# Shaping a nanobody against a Fusarium NmrA-like protein

A glycine lies in a helix at the heart of this site, and its lack of a side chain leaves an opening among bulkier neighbours. The target, an NmrA-like domain-containing protein from Fusarium, surrounds it with polar and hydrophobic helix residues and flanking loops. The binder was a nanobody. All structures and binding outcomes here came from computer prediction, and none was measured in an experiment.

Target sequence: MAISSAGPAVPKVEVDEVTGEDILTWRVPLTRDGAAVHVALDDCGFYVRWLFENPQEADGRDLEVAIEHVHYHDLAKAFEQVTGRKARFIDVNFETYWREGSLAETADRPVGVAADASDSANMTIKQNFTGWWNIWRASGYNKGVIQRDYDLLDRIFPGRIRTAEQFLRRIDQEERKRGSTLWDKMVANKPILKVQEDGFTSVRDL

Starting nanobody: EVQLVESGGGLVQAGGSLRLSCVASGIDSGLNYMAWYRQPPGNERDWVATIYFGRLTYADSVKGRFTVSRDNAKNTLYLQMNSLEPEDTATYYCWDFLHFIWGQGTLVTVSS

The predicted pose of the binder on its target:
């Protein structure tokens, strides 16, 4: 695949009907109060090194990493602050998401390779990501079904990225070293953020 | 078509233990995105614990006391509740994030 995979949370550039300006739009079923955990992959190397250097503290520990629980209204605001370009979050229901969203064309395909094609646990993309979005809808403010111990992460790595804005600024800085920008990367539909499934971004899973 | 049936509730003294079961029928996708909620008398449903993609999360009020497990061969989700407190008194429900269904609930009463 020379094509970046369309993720569940990939925004699209739309045109504002009133101003004619480009506006980067997340049309996803997160709700106003939902939040998704995002991971800064560059920070993961620090946590892996810390586990090697601190084996007694690390033994038996499943270190769950994150930047923050990101509400997508705040993600859009952070994008605007870093780039000076317009962005928005539009909450949509699942009917609209599976009709018009980035994964709609592949919705009926299996998520992955099952050991047995008749395995009843083999979910479609639609089934898996409907459940996945519902997890994040129930996780706002670090008070729901997915929680993180941000005080622990702060103690382990005081220099960690703590906000969506800090993360986007770092990406923009790295892109500018390559003669590009955060905006250019987003409109090329390249993945910038990984939305964390719990344990997927655990150091043990890296 | 998909149904969830909770059982195992009852009266238990503070400090005691109880194991709840949620039997799922009509499920062909496994128990991949499931939760336990509880509704204390006169209050709204509160989240208790979730299993998703093989991972477990718990509300702060139950961490270290409650454990979720599942048996996919029996299509059953379990909630092991230890060191019960009177504040744990509630009707307990299982929830399926994939099919958007609740069970009927099972009442747990913790006496002091």

Residues are numbered sequentially along each chain, not by an antibody scheme. Each variant carried one mutation in the nanobody and was compared with the working design, the best one up to that point.

## CDR2 and the target's loops

Arg55Leu replaced a CDR2 arginine that formed a salt bridge with the target's Asp205. Predicted binding was weaker, and the model could not place the nanobody with confidence. Leucine cannot pair with a carboxylate, so the lost charge is a likely cause.

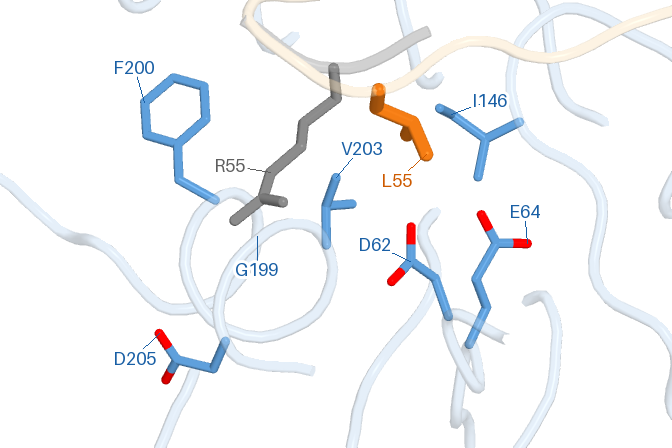
Arg55Leu near Asp62, Glu64 and Asp205, with the old side chain gray, the new one orange and target residues blue. These views use one predicted model apiece and draw its polar contacts as dashes; only those that persist from model to model count as bonds in the text.

Next door, Leu56Ala shortened a residue with no consistent target contact. Predicted binding stayed about the same, and the variant was not kept. Alanine made no lasting contact either, which suggests that this position contributed little. New polar contacts elsewhere, including one from Arg55 to the target's Asp62, brought no net benefit.

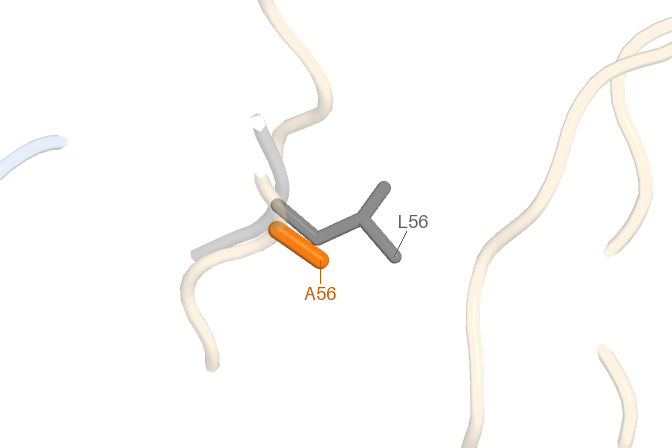
Leu56Ala, with no target residue close enough to be drawn.

Thr50Ser removed a methyl group from a residue resting against the target's Val145. The change left predicted binding essentially level. Serine only grazed the valine, so the threonine's packing apparently counted for little in this design. Thr50 stayed.

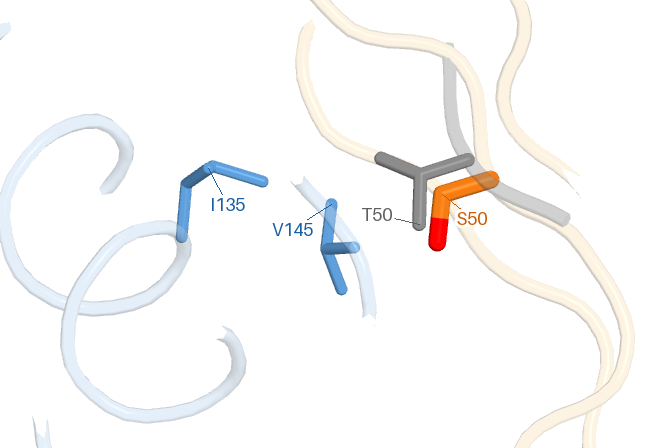
Thr50Ser beside the target's Ile135 and Val145.

## The helical surface and its margins

In CDR1, Asn32Met altered a residue lying against the target's Met123. This weakened predicted binding and left the docking uncertain. A methionine might seem a natural partner for another methionine, but the spot may suit a shorter, polar side chain.

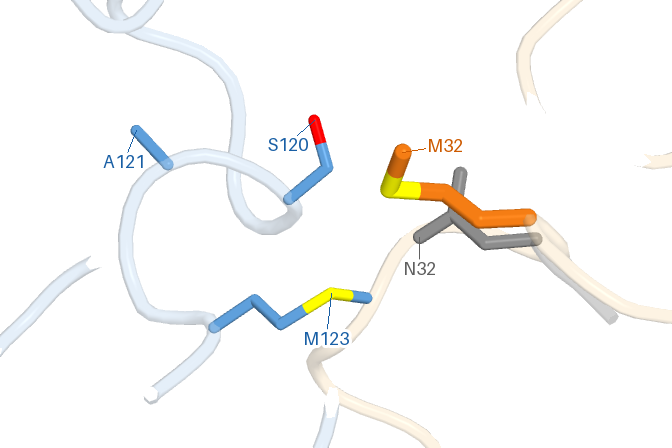
Asn32Met beside the target's Ser120, Ala121 and Met123.

Tyr52Trp enlarged a CDR2 ring that touched the target's Ile135, Ile146 and Asp198. Predicted binding became much stronger, and this variant became the working design. Tryptophan kept both isoleucines and reached Trp136 and Gln196, its broader ring probably covering this largely hydrophobic patch more fully. Elsewhere, Asn32 gained a hydrogen bond to the backbone of the target's Asp119, and Arg55 a salt bridge with Asp62.

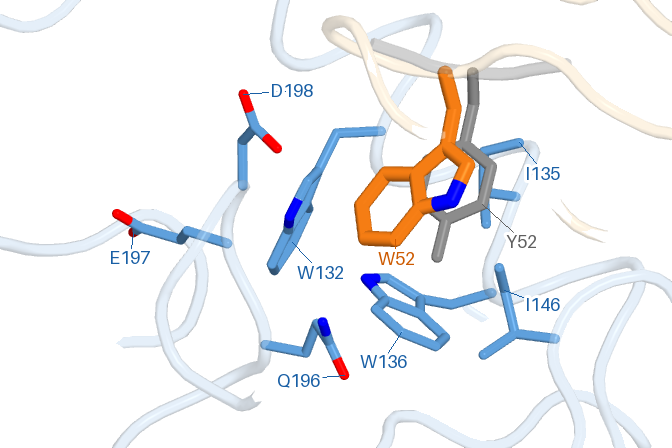
Tyr52Trp among the target's Trp132, Ile135, Trp136, Ile146 and Gln196.

Phe100Leu changed a CDR3 residue that met the target's Phe94, Thr130 and Asn134. The result was much stronger predicted binding, and Leu100 was carried forward. Leucine retained only the Asn134 contact, and the salt bridges from Arg55 to Asp62 and from Arg70 to Asp119 were lost, as was Asn32's new hydrogen bond. However, the nanobody's Trp47 now reached Gln147, and Thr50 hydrogen-bonded to the backbone of Val145. The smaller side chain may have let the nanobody settle better against that loop.

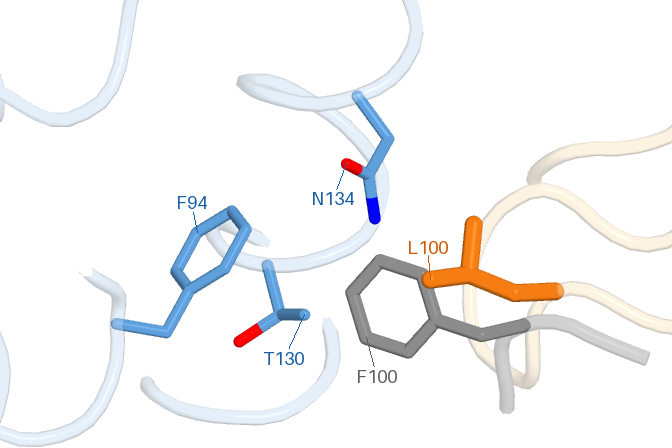
Phe100Leu beside the target's Phe94, Thr130 and Asn134.

Gly30His added a side chain where CDR1 merely brushed the target's Ser120. There was little change in predicted binding, so glycine remained. Histidine lay against Asn122 and Met123, while the nanobody's Trp47 lost touch with Gly144. Extra contact at the edge of a site need not be an improvement.

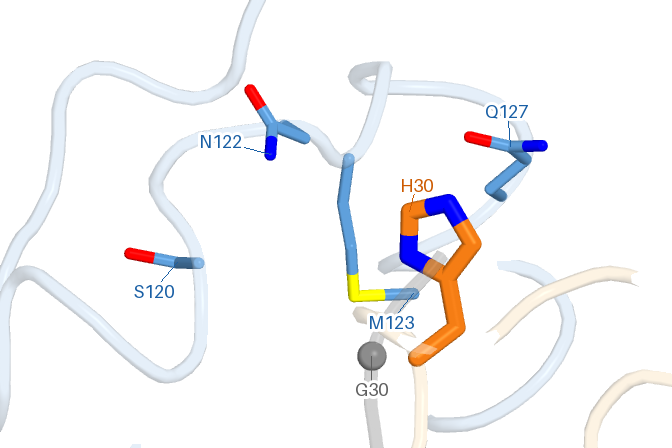
Gly30His near the target's Ser120, Asn122, Met123 and Gln127.

## Around Gly131 and the Val145 loop

Tyr33Asp replaced a CDR1 tyrosine that lay across the target's Met123, Asn128, Gly131, Trp132 and Ile135 and hydrogen-bonded to both the side chain and backbone of Asn128. Predicted binding fell sharply. Aspartate touched only Gly131, and the Trp47–Gln147 contact and Thr50 hydrogen bond disappeared. A short, charged group probably could neither fill the space above the glycine nor reach the tyrosine's partners.

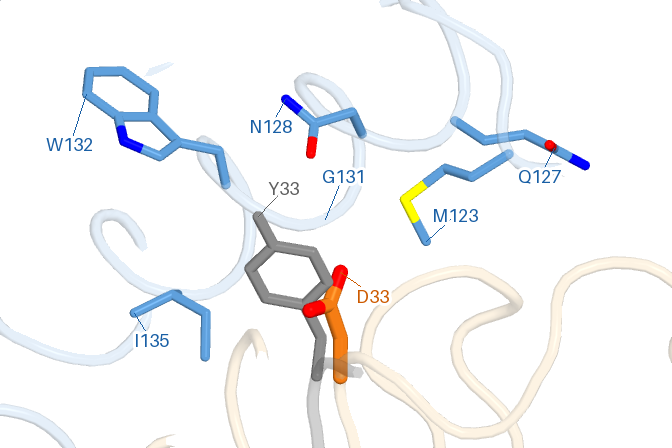
Tyr33Asp among the target's Met123, Asn128, Gly131, Trp132 and Ile135.

Thr57Ile changed a CDR2 residue that only skimmed the target's Glu64 and the stretch from Val145 to Arg148. Predicted binding was much weaker. Isoleucine made faint contact with Val145 and Ile146, and again the Trp47–Gln147 contact and Thr50 hydrogen bond were lost. Its extra bulk may have disturbed the seating of this loop, though such light contacts hardly explain so large an effect.

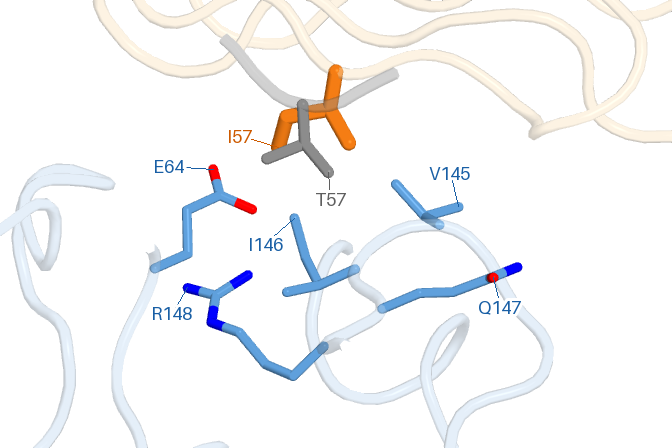
Thr57Ile near the target's Glu64, Val145, Ile146 and Gln147.

Tyr33Gly removed the whole side chain that spanned the helix and bonded to the target's Asn128. Much weaker predicted binding followed, with no reliable placement of the nanobody. Since glycine brings no charge, the loss of the tyrosine itself seems enough to do the damage.

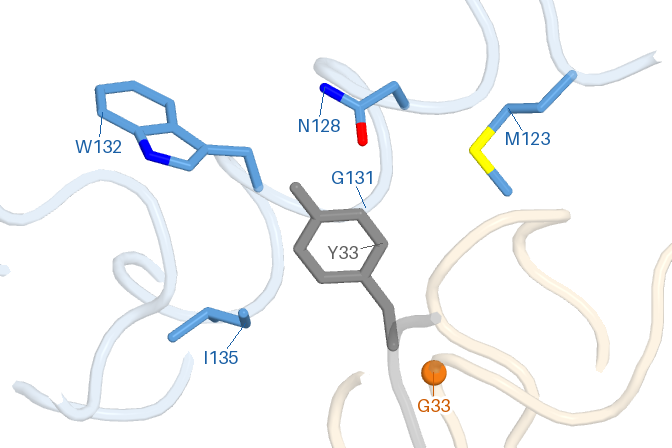
Tyr33Gly opposite the target's Asn128, Gly131, Trp132 and Ile135.

## CDR3 and its neighbours along the helix

Phe97Tyr added a hydroxyl to a CDR3 ring that touched the target's Asn134, Ile135 and Val145, while the residue's backbone hydrogen-bonded to Asn134. Predicted binding weakened. Tyrosine kept the helix contacts but lost Val145. Thr50 traded its hydrogen bond for simple packing, Trp47 left Gln147, and Arg70 regained its salt bridge with Asp119. The longer, more polar ring may have fitted poorly between helix and loop.

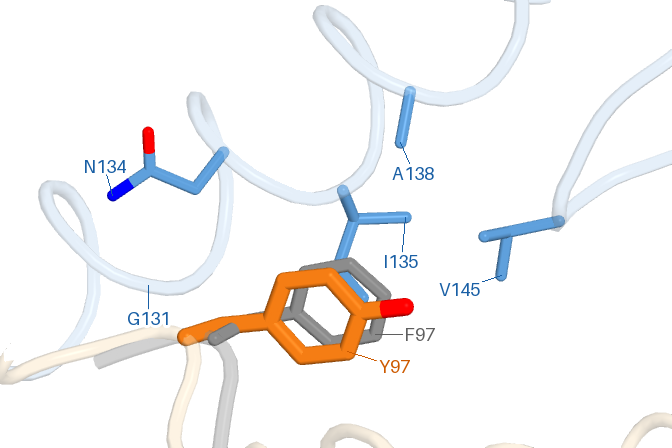
Phe97Tyr near the target's Asn134, Ile135, Ala138 and Val145.

Leu100Tyr put a ring back where leucine touched the target's Asn134. This made predicted binding much weaker, and no trustworthy arrangement emerged. Together with the earlier phenylalanine, the result suggests that this position prefers a compact aliphatic side chain to an aromatic one.

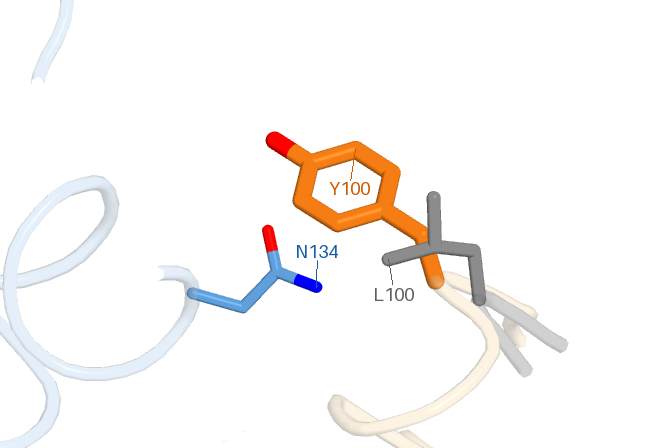
Leu100Tyr beside the target's Asn134.

Tyr33Asn offered a neutral amide in place of the ring that covered the target's Gly131 and bonded to Asn128. Predicted binding was far weaker, and the nanobody's position was unresolved. Asparagine can form hydrogen bonds, but like aspartate and glycine it presumably lacked the tyrosine's reach and flat surface.

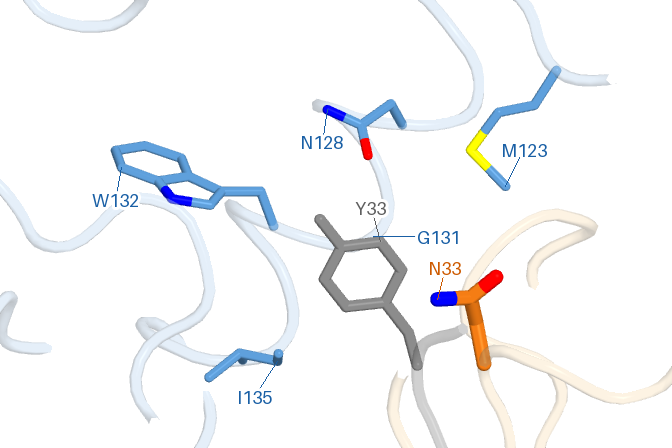
Tyr33Asn facing the target's Met123, Asn128, Gly131, Trp132 and Ile135.

Phe97Leu substituted a smaller hydrophobic group for the ring touching the target's Asn134, Ile135 and Val145. Predicted binding grew stronger, and the mutation joined the working design. Leucine kept the backbone hydrogen bond and the packing at Asn134 but gave up Ile135 and Val145. The nanobody's Tyr37 and Thr50 now pressed against Val145, and Phe53 met Asn128. Less bulk here probably let the surrounding residues close in, which also fits the result with tyrosine.

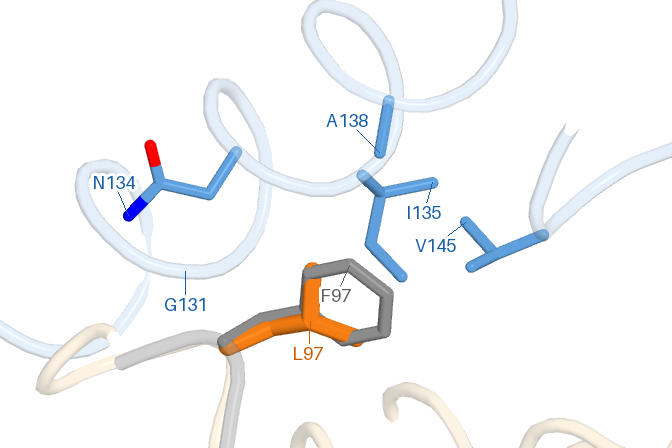
Phe97Leu near the target's Gly131, Asn134, Ile135 and Val145.

## Across the helix, from CDR2 to CDR3

Trp52Leu shrank the residue that now touched the target's Ile135, Trp136, Ile146 and Leu206. Predicted binding dropped steeply. Leucine held only Ile135, and the nanobody shifted: Asn32 left Met123, and Tyr33 lost its packing against Asn128 and Trp132. A new salt bridge from Arg55 to Glu64 did not compensate. Hydrophobicity alone seemed insufficient, since tryptophan, the broadest residue tried here, did best.

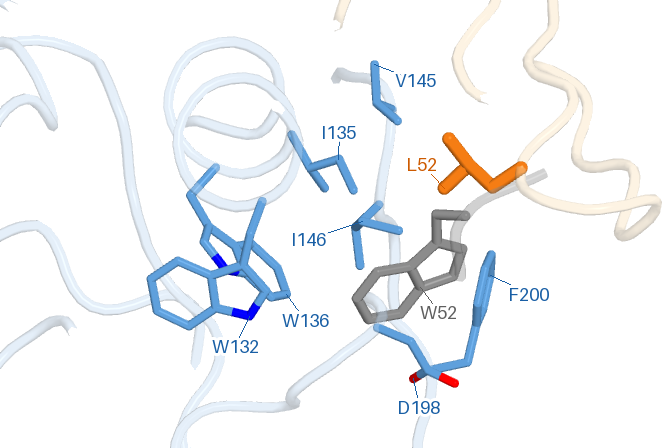
Trp52Leu among the target's Trp132, Ile135, Trp136 and Ile146.

Leu98Phe enlarged a CDR3 residue nestled against the target's Gln127, Thr130 and Gly131. The variant had much weaker predicted binding and no dependable docked structure. A rigid ring may have been too large to sit this close to the helix.

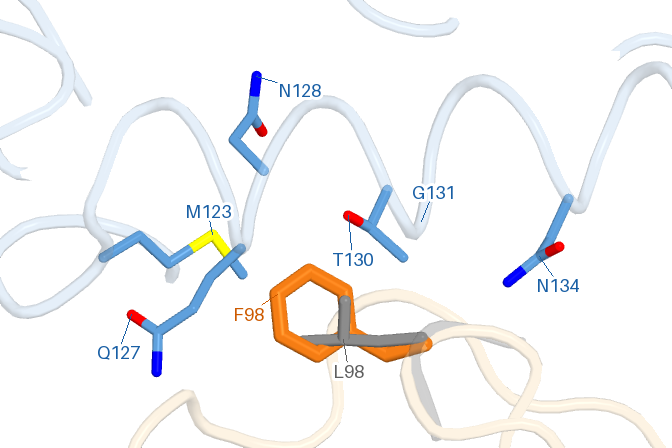
Leu98Phe beside the target's Gln127, Thr130 and Gly131.

Leu98Asp placed a charge in that same niche by Gln127, Thr130 and Gly131. Here too, predicted binding was far weaker. Aspartate made a hydrogen bond to the backbone of Gly131, but leucine's packing was gone and the nanobody's Phe53 lost Asn128. The new bond probably could not repay the cost of shielding a carboxylate from water.

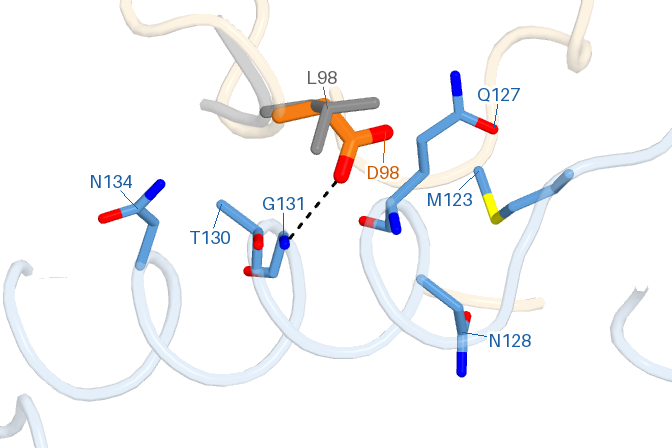
Leu98Asp near the target's Gln127, Asn128, Thr130 and Gly131.

Thr57Lys replaced a threonine that by now hydrogen-bonded to the target's Glu64. Predicted binding weakened greatly. Lysine formed a salt bridge with Glu64 and touched Phe200, and Trp52 reached Trp132. However, Thr50 lost its hydrogen bond to Val145, Trp95 left that valine, and Leu98 left Gly131. As with isoleucine, a larger residue here appeared to unsettle the fit against the loop.

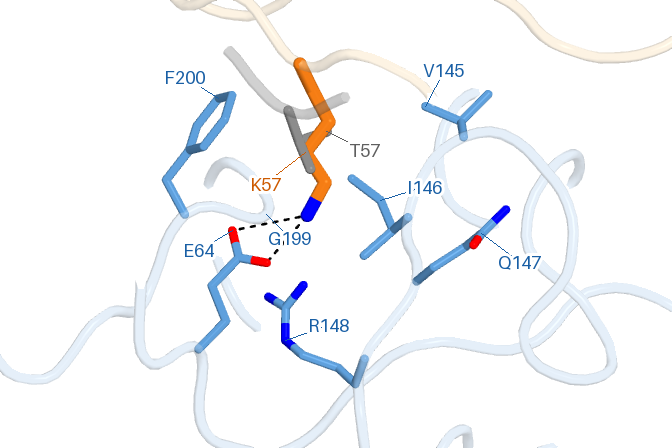
Thr57Lys near the target's Glu64, Val145, Ile146 and Phe200.

## The interface as a whole

The best design overall carried Tyr52Trp + Phe97Leu + Phe100Leu. Its predicted binding was much stronger than that of the starting nanobody, and its interface was modelled with confidence.

Final nanobody: EVQLVESGGGLVQAGGSLRLSCVASGIDSGLNYMAWYRQPPGNERDWVATIWFGRLTYADSVKGRFTVSRDNAKNTLYLQMNSLEPEDTATYYCWDLLHLIWGQGTLVTVSS

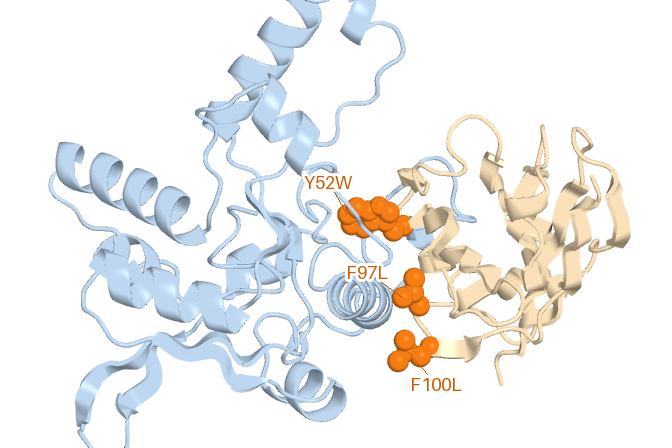
The final complex, with the target pale blue, the nanobody pale orange and the side chains that differ from the start as orange spheres.

The predictions favor large aromatic residues at two nanobody positions. Tyrosine at 33 covers the target's Gly131 and hydrogen-bonds to Asn128, while tryptophan at 52 spans Ile135, Trp136, Ile146 and Leu206. Every smaller replacement for these two greatly weakened predicted binding.

Along the helix from Gln127 to Asn134, they favor leucine at nanobody positions 97, 98 and 100. Aromatic rings fared worse at all three, as did a negative charge at 98.

Around this core, the predictions favor Arg55 paired with the target's Asp205, asparagine over methionine at 32, and a small threonine at 57. The mutations tried at 30, 50 and 56 made little difference. The main things to avoid are trimming the two aromatic anchors, crowding CDR3, and adding bulk beside the target's Val145 loop, even when that bulk brings a new salt bridge.